Engineer: The target is a DUF1311 domain-containing protein from Candidatus Melainabacteria bacterium, possibly just one domain of it.

Target sequence: MSDRSCSPAQIDAIATQLNAGNRDASNRLINECTLNLPGATQYFNDFRQNGEAILNGDPAATQRSEGIFRELANQERQLWSSMRDAANNRNPNGLCKMEIVEDAQAGPRINLTGDKCN

Starting minibinder, 67 residues: MTLNEMKEEFPKMSFRELIIFLKAEMPEYSKFSDEELEKKFGSAKTMKRKLRPLLGKILSEKELKKN

The two are predicted to dock like this:
């Protein structure tokens, strides 16, 4: 699933930038892969086509939108875990550490940490 | 605007700026008044959450159009 949004070469590039401590380059490459997830496309298309019903509180539209959001969150977790694992496997002492932070309402997000993650 | 530039600005945007952004990038939403959109989204926090997954796709479409 996550491999279809990112090639092995892209994951290798992300791991390299994380290990090297390049925060902005890492974020840029991670975001490029994340926007290619099938769930991201599905969410965008649904919001563009059905956003009015969603915002008006139509129960069926709201349930569908929430389902897509949750599936995207699952895809994000899987993709981001693969990136984190690749970076850690190459260099456990890499300068940026990738954390996947959960929020009950907002879903998962990335946090890059490290004293020298610049 | 590049994805990089928008990523840096998006977390800083006010509720009003987010409404302007949405209307500019998805003209379908211009039919709602600003007050209607404020009520429907409820807060800047909620609006950021709902718009975050859209950001990359919106900017990617704009880059293709530049060619």
């Amino acid at each position: 699933m996550s491999d279809r949004s990112c090639s092995p070469a892209q994951i290798d590039a992300i791991a390299t930038q994380l290990n090297a401590g390049n925060r902005d380059a890492s974020n840029r490459l991670i975001n490029e892969c994340t926007l290619n997830l099938p769930g991201a496309t599905q969410y965008f298309n649904d919001f563009r086509q059905n956003g009015e019903a969603i915002l008006n509180g139509d129960p069926a539209a709201t349930q569908r939108s929430e389902g897509i959001f949750r599936e995207l969150a699952n895809q994000e977790r899987q993709l981001w875990s693969s990136m984190r694992d690749a970076a850690n496997n190459r260099n456990p002492n890499g300068l940026c550490k990738m954390e996947i932070v959960e929020d009950a309402q907002a879903g998962p997000r990335i946090n890059l940490t490290g004293d020298k993650c610049n | 605007m590049t994805l990089n530039e928008m990523k840096e600005e998006f977390p800083k945007m006010s509720f009003r700026e987010l409404i302007i952004f949405l209307k500019a990038e998805m003209p379908e939403y211009s039919k709602f008044s600003d007050e209607e959109l404020e009520k429907k989204f409820g807060s800047a926090k909620t609006m950021k959450r709902k718009l975050r997954p859209l950001l990359g796709k919106i900017l990617s479409e704009k880059e293709l159009k530049k060619n």

What is the site like?

Analyst: It is mostly helical. The target's Y43, F44, F47, L55 and F69 offer hydrophobic surface, alongside polar N31, R48, E52 and E66 and a loop carrying Q105 and A106. Every structure and outcome here is computed, not measured.

Engineer: The first candidate has L37->R in the binder's helix 4. How does it fare?

Analyst: It ranks far lower than the starting design, with no reliable binding mode predicted. Binder L37 only grazes target L55, so lost contact explains little. A charge may be poorly tolerated there, or the leucine may support the binder's fold.

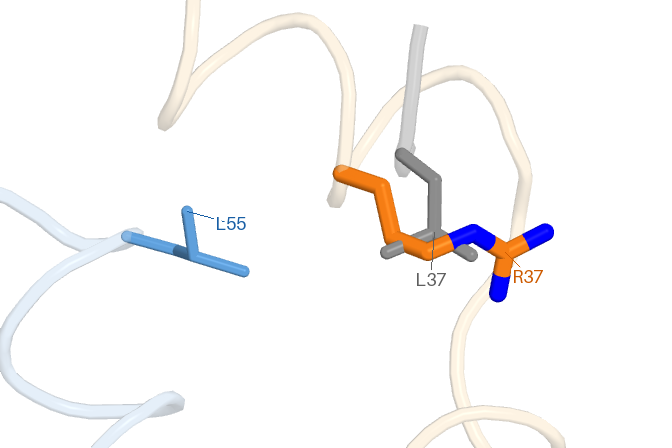
Binder L37->R overlaid on the earlier pose near target L55, with the old side chain gray, the new one orange and target residues blue. Each close-up shows one of several predicted models, with close polar atoms joined by dashes; only those that persist from model to model count as bonds in the text.

Engineer: What about P53->V, in helix 5?

Analyst: The ranking is essentially unchanged, so the starting design remains the running best. Valine keeps proline's packing against target Y43 and L72 and adds A40, while other contacts are traded, including the loss of binder R52's salt bridge to target E76. Either compact, nonpolar side chain seems to fit.

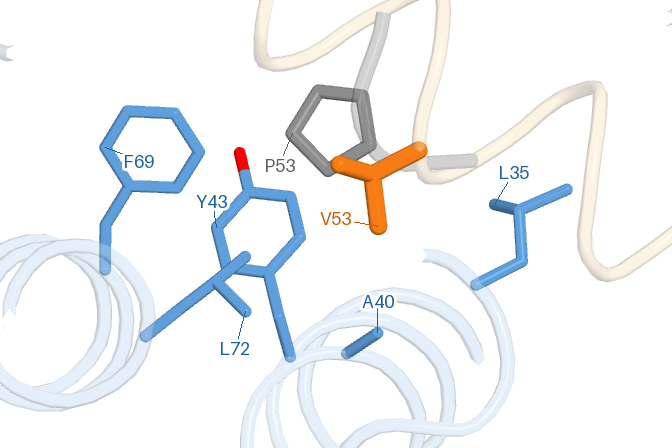
Binder P53->V among target L35, A40, Y43, F69 and L72.

Engineer: And its neighbor, with L54->N?

Analyst: That is predicted to destabilize the complex severely, leaving no dependable pose. Binder L54 rests against target Y43, F44 and F47. Asparagine is similar in size but polar, and those rings probably cannot repay the cost of taking its amide out of water.

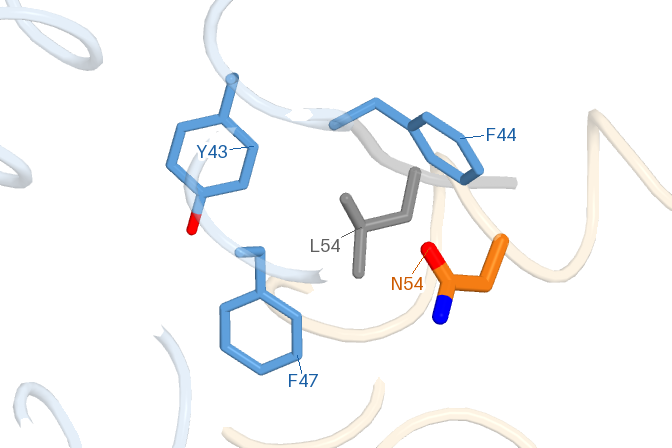
Binder L54->N overlaid on the earlier pose, by target Y43, F44 and F47.

Engineer: Further along helix 5, what does S60->A do?

Analyst: It ranks higher and becomes the running best. Neither side chain makes steady contact with the target here, although binder L3 gains packing on target N31, and binder K45 on target Q105. Alanine favors helices more than serine does, so the benefit may be indirect.

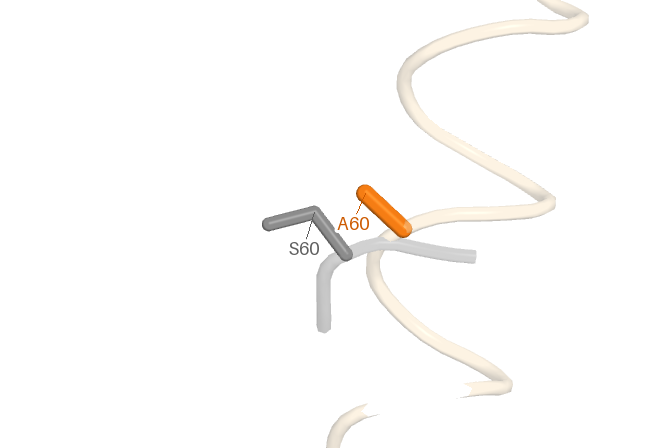
Binder S60->A, with no target residue close enough to draw.

Engineer: Next are R49->E and K50->E together, both in helix 5.

Analyst: The pair ranks far below the running best, and the binder has no convincing placement. Its R49 forms a salt bridge with target E66, packs against F69 and Q105, and hydrogen bonds to the Q105 backbone. Its K50 lies against target L55 and bonds through its backbone to Y43. Glutamates near target E66 would plausibly be repelled, but this candidate cannot separate the mutations.

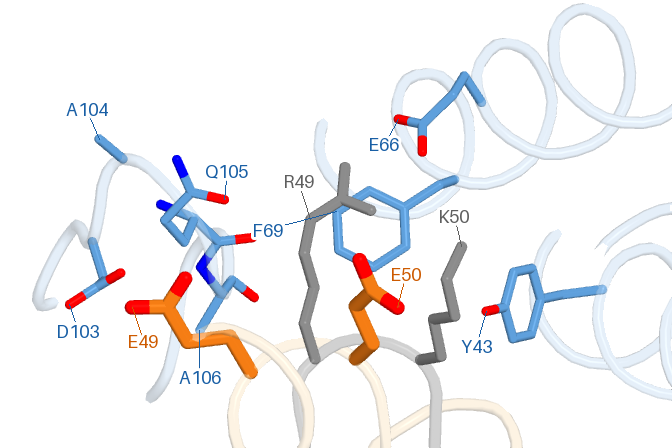
Binder R49->E and K50->E overlaid on the earlier pose, near target Y43, E66, F69 and Q105.

Engineer: How does L54->A compare?

Analyst: A large destabilization is predicted, with no trustworthy pose. Alanine is nonpolar and suits a helix, but is probably too short to fill the space leucine occupies against target Y43, F44 and F47.

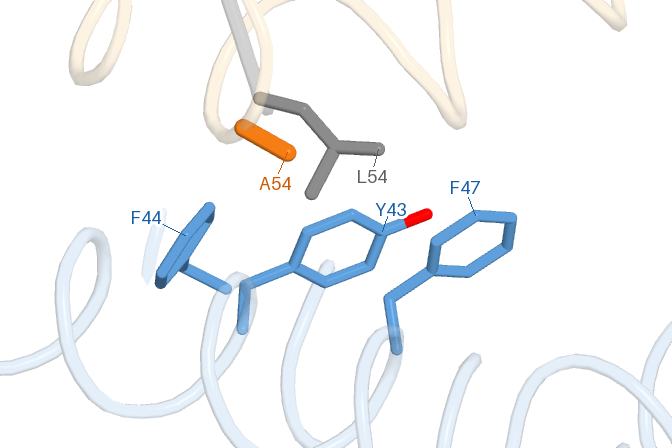
Binder L54->A beside target Y43, F44 and F47.

Engineer: What happens with R52->K, also in helix 5?

Analyst: This candidate ranks lower. Arginine only brushes target A106 and R109, whereas lysine hydrogen bonds to target N31. Despite some new packing elsewhere, binder R49 loses its salt bridge to target E66, and binder M26 and K45 lose their packing on target F47 and Q105. Those losses may outweigh the new bond.

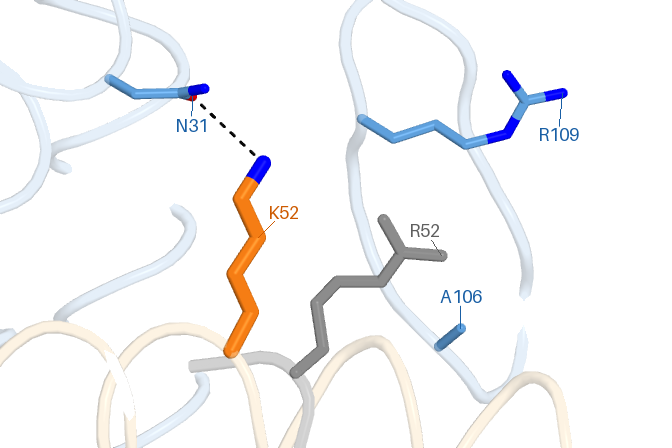
Binder R52->K with target N31, A106 and R109.

Engineer: Suppose F32->W, in a loop, comes with R49->K.

Analyst: Together they are predicted to destabilize the complex greatly, and no credible pose emerges. Binder F32 lies against target E52, where tryptophan may be too bulky. Lysine at 49 keeps the charge but may not reproduce arginine's links to target E66 and Q105. Either or both could be responsible.

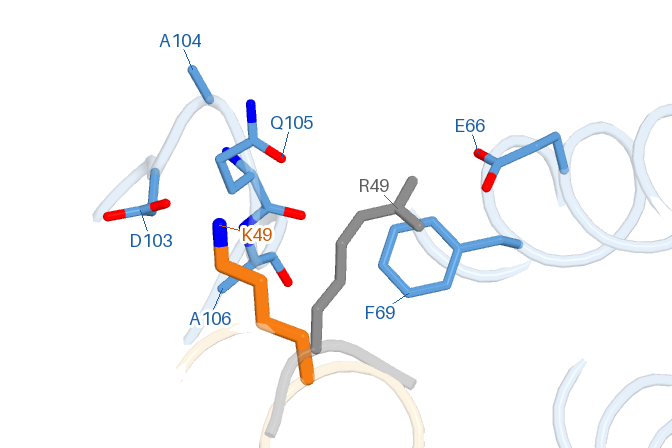
Binder R49->K overlaid on the earlier pose, near target E66, F69, Q105 and A106.

Engineer: And K31->N in helix 3 with E61->N in helix 5?

Analyst: That ranks much lower, again without a settled pose. Binder K31 pairs with target E52, while binder E61 pairs with target R48 and touches F44. Short, neutral asparagines cannot form these salt bridges, which suggests the charge pairing matters, though each mutation's share is unknown.

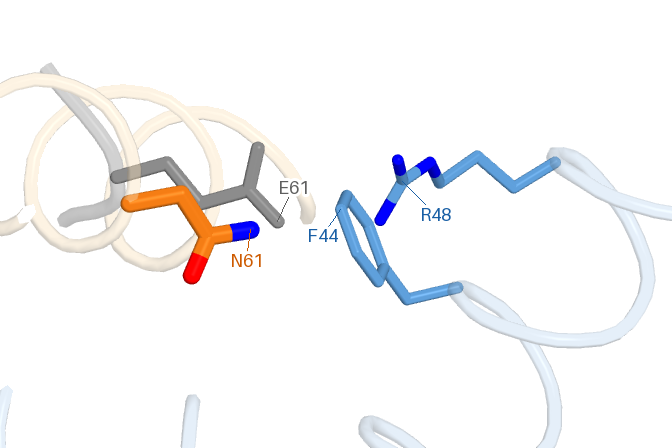
Binder E61->N beside target F44 and R48.

Engineer: What does K50->V do alone?

Analyst: It falls far lower in the ranking, and its placement is unresolved. The hydrogen bond to target Y43 uses the binder's backbone, which valine still has. The likelier costs are lysine's reach to target L55, its positive charge, or valine's poorer fit in a helix.

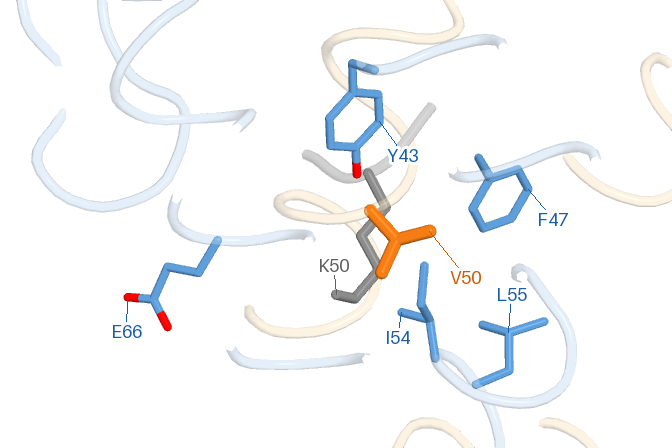
Binder K50->V among target Y43, F47, I54, L55 and E66.

Engineer: Now take M26->E, in a loop, with K40->L in helix 4.

Analyst: The complex is predicted to be strongly destabilized, with no reliable arrangement. Binder M26 packs against target F44 and F47, an unwelcoming place for a carboxylate. Binder K40 touches target L55 and hydrogen bonds to N56, a bond leucine's side chain cannot make. Both are plausible causes.

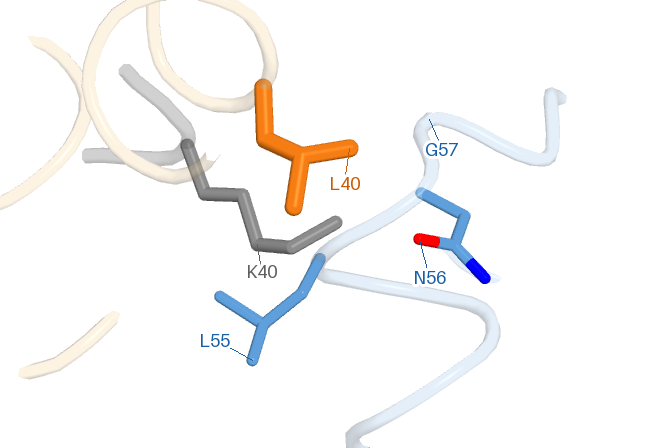
Binder K40->L beside target L55, N56 and G57.

Engineer: How about L3->Y in helix 1 with L59->Y in helix 5?

Analyst: This pair ranks higher and joins S60->A in the running best. Binder Y3 packs against target N31, as leucine does, and position 59 has no steady target contact with either side chain. The ring may cover N31 better, but the contacts neither explain the gain nor show which tyrosine matters.

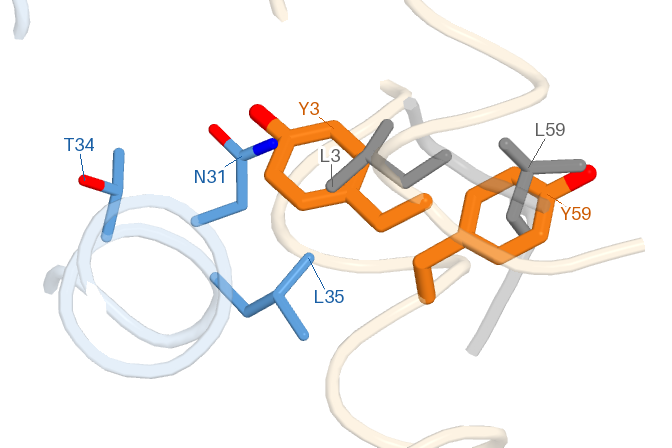
Binder L3->Y and L59->Y, with target N31, T34 and L35.

Engineer: What is the result for K50->E by itself?

Analyst: It ranks far lower, with no well-defined pose, so this mutation is damaging even with binder R49 intact. Lysine lays its long chain against target L55. Glutamate is shorter and brings a negative charge toward that hydrophobic surface and the acidic E66, which probably suits neither.

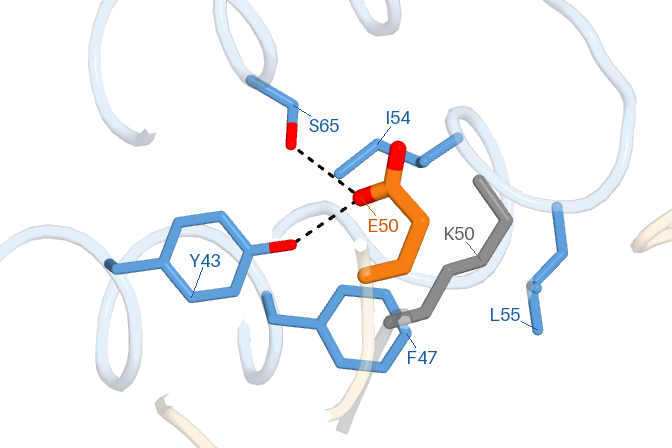
Binder K50->E among target Y43, F47, I54, L55 and S65.

Engineer: And K45->R with K50->I, both in helix 5?

Analyst: They are predicted to destabilize the complex, though a pose survives. Binder I50 keeps the backbone bond to target Y43 and packs on F47 instead of L55. Binder R45 only skims target Q105, where lysine packs, and binder R49 loses its bonds to target E66 and the Q105 backbone. Isoleucine's extra hydrophobic bulk might help it sit where valine does not, but the second mutation clouds the comparison.

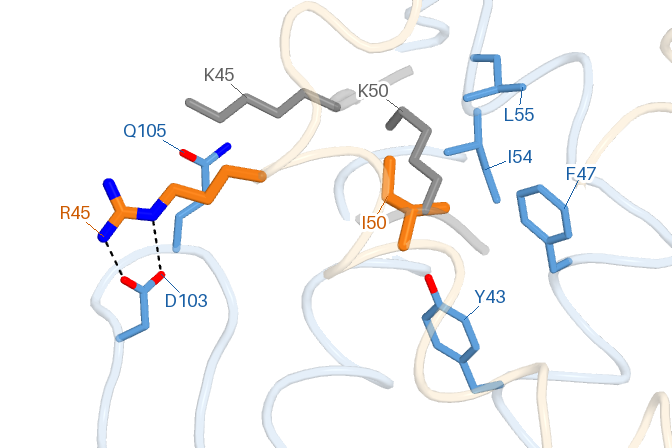
Binder K45->R and K50->I, with target Y43, F47, L55 and Q105.

Engineer: What comes of P53->L with L54->M?

Analyst: The candidate ranks much lower, and the pose shifts. Binder L53 keeps target Y43 and F69 but loses L72, while binder M54 holds only F47, giving up Y43 and F44. Binder M26 and L51 also leave target F47, and binder K50 leaves target L55, although binder Y29 gains it. Both replacements are hydrophobic, so shape is the likely problem.

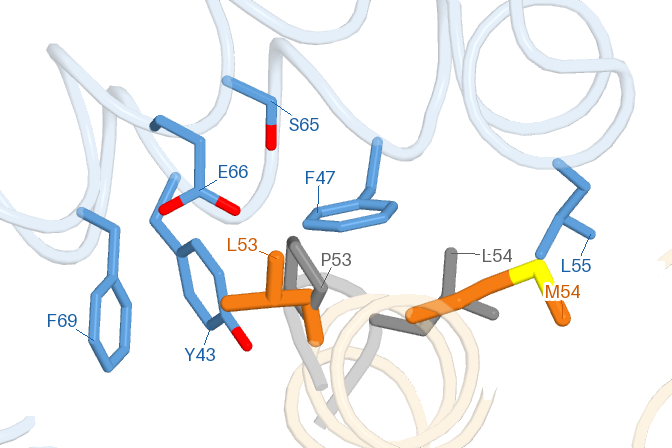
Binder P53->L and L54->M, with the old binder overlaid on the new pose, near target Y43, F47, L55 and F69.

Engineer: What about M47->E in the binder's helix 5?

Analyst: It is predicted to destabilize the complex sharply, leaving the pose uncertain. Binder M47 has no steady target contact, so the interface offers no explanation. The methionine may help hold the binder's helices together.

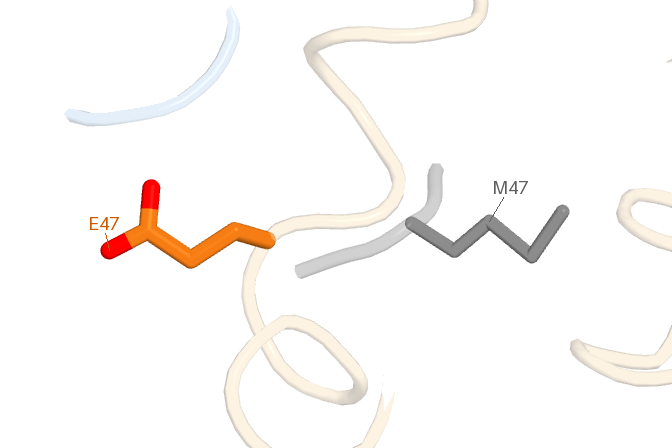
Binder M47->E overlaid on the earlier pose, with no target residue close enough to draw.

Engineer: How does T2->D fare, just before helix 1?

Analyst: It ranks higher and is carried into the running best. Neither residue contacts the target steadily, and the only interface change is that binder R52 loses a salt bridge to target E76, which does not account for a gain. Aspartate often caps the start of a helix well, so it may steady the binder.

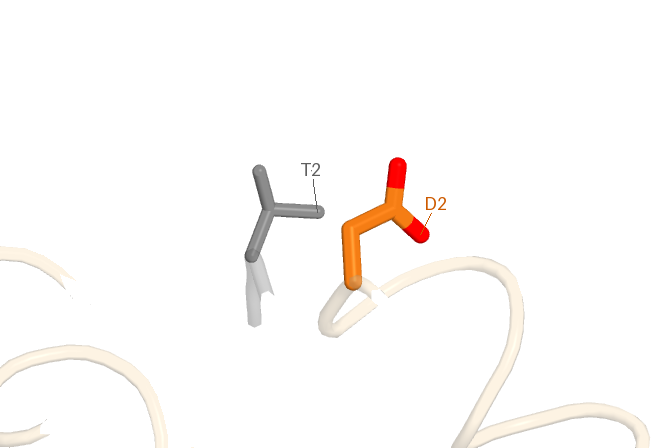
Binder T2->D, with no target residue close enough to draw.

Engineer: And R49->K on its own?

Analyst: It ranks lower, though less drastically than when paired with F32->W. Lysine packs against target F69, Q105 and A106 but loses the E66 salt bridge and the Q105 backbone bond. Binder R52 regains target E76 and binder P53 regains target L72, apparently without compensating. Arginine's broad guanidinium group seems better at linking these partners.

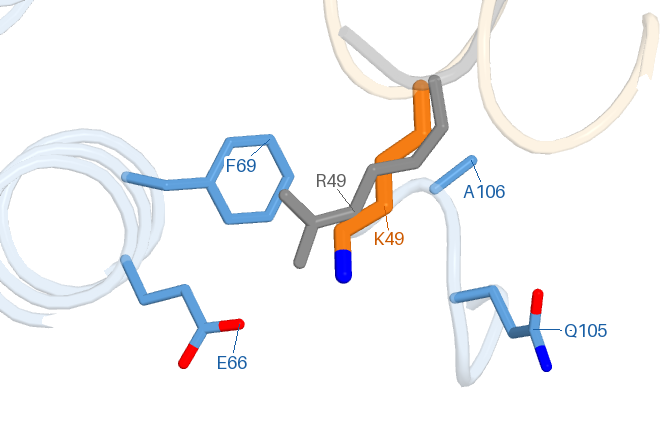
Binder R49->K with target E66, F69, Q105 and A106.

Engineer: What does L54->V give?

Analyst: A large predicted destabilization. Valine still touches target Y43, F44 and F47, and only binder M26's packing on target F44 disappears. The contacts hardly explain a drop this size, but a shorter side chain, less suited to a helix, may fill the space poorly.

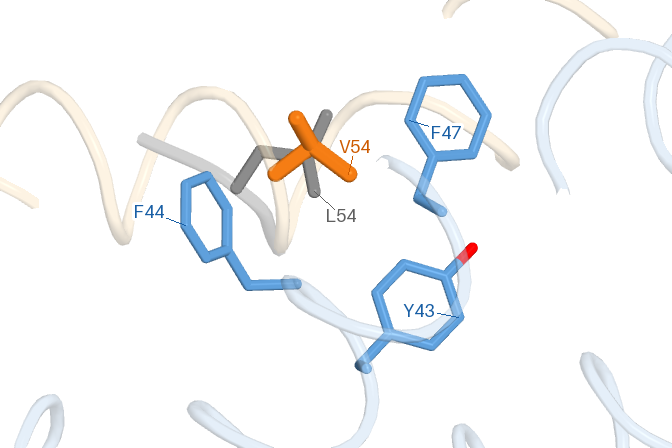
Binder L54->V against target Y43, F44 and F47.

Engineer: Which design comes out best overall?

Analyst: The one carrying T2->D, L3->Y, L59->Y and S60->A. It ranks far higher than the start and has a confidently predicted interface, in which binder A60 now touches target L35.

Final sequence: MDYNEMKEEFPKMSFRELIIFLKAEMPEYSKFSDEELEKKFGSAKTMKRKLRPLLGKIYAEKELKKN

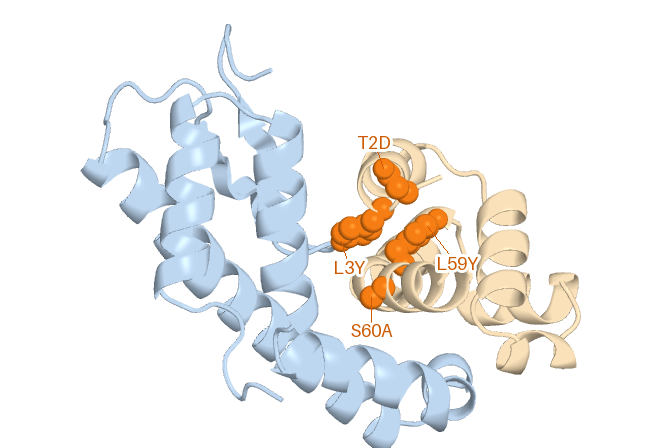
The whole final complex, with the target pale blue, the binder pale orange and side chains that differ from the start as orange spheres.

Engineer: So what does this target want from a binder?

Analyst: The predictions favor leucine at binder position 54 against target Y43, F44 and F47, with binder M26, Y29, F41 and L51 also covering F47. Beside it, position 53 accepts compact proline or valine. They favor arginine at 49 to link target E66 with the Q105 backbone, and lysine at 50 reaching target L55. Binder K31 and E61 complement target E52 and R48, and binder K40 bonds to target N56, though the evidence for these comes from paired mutations.

The predicted gains lie at the margins, with binder D2, A60 and the Y3 and Y59 pair, and may work partly through the binder's own structure. The predictions argue against shrinking position 54 or making it polar, against glutamate or valine at 50, and against swapping arginine for lysine at 49 or 52. They also disfavor the charges tried at binder L37 and M47, even though those residues make little or no contact with the target.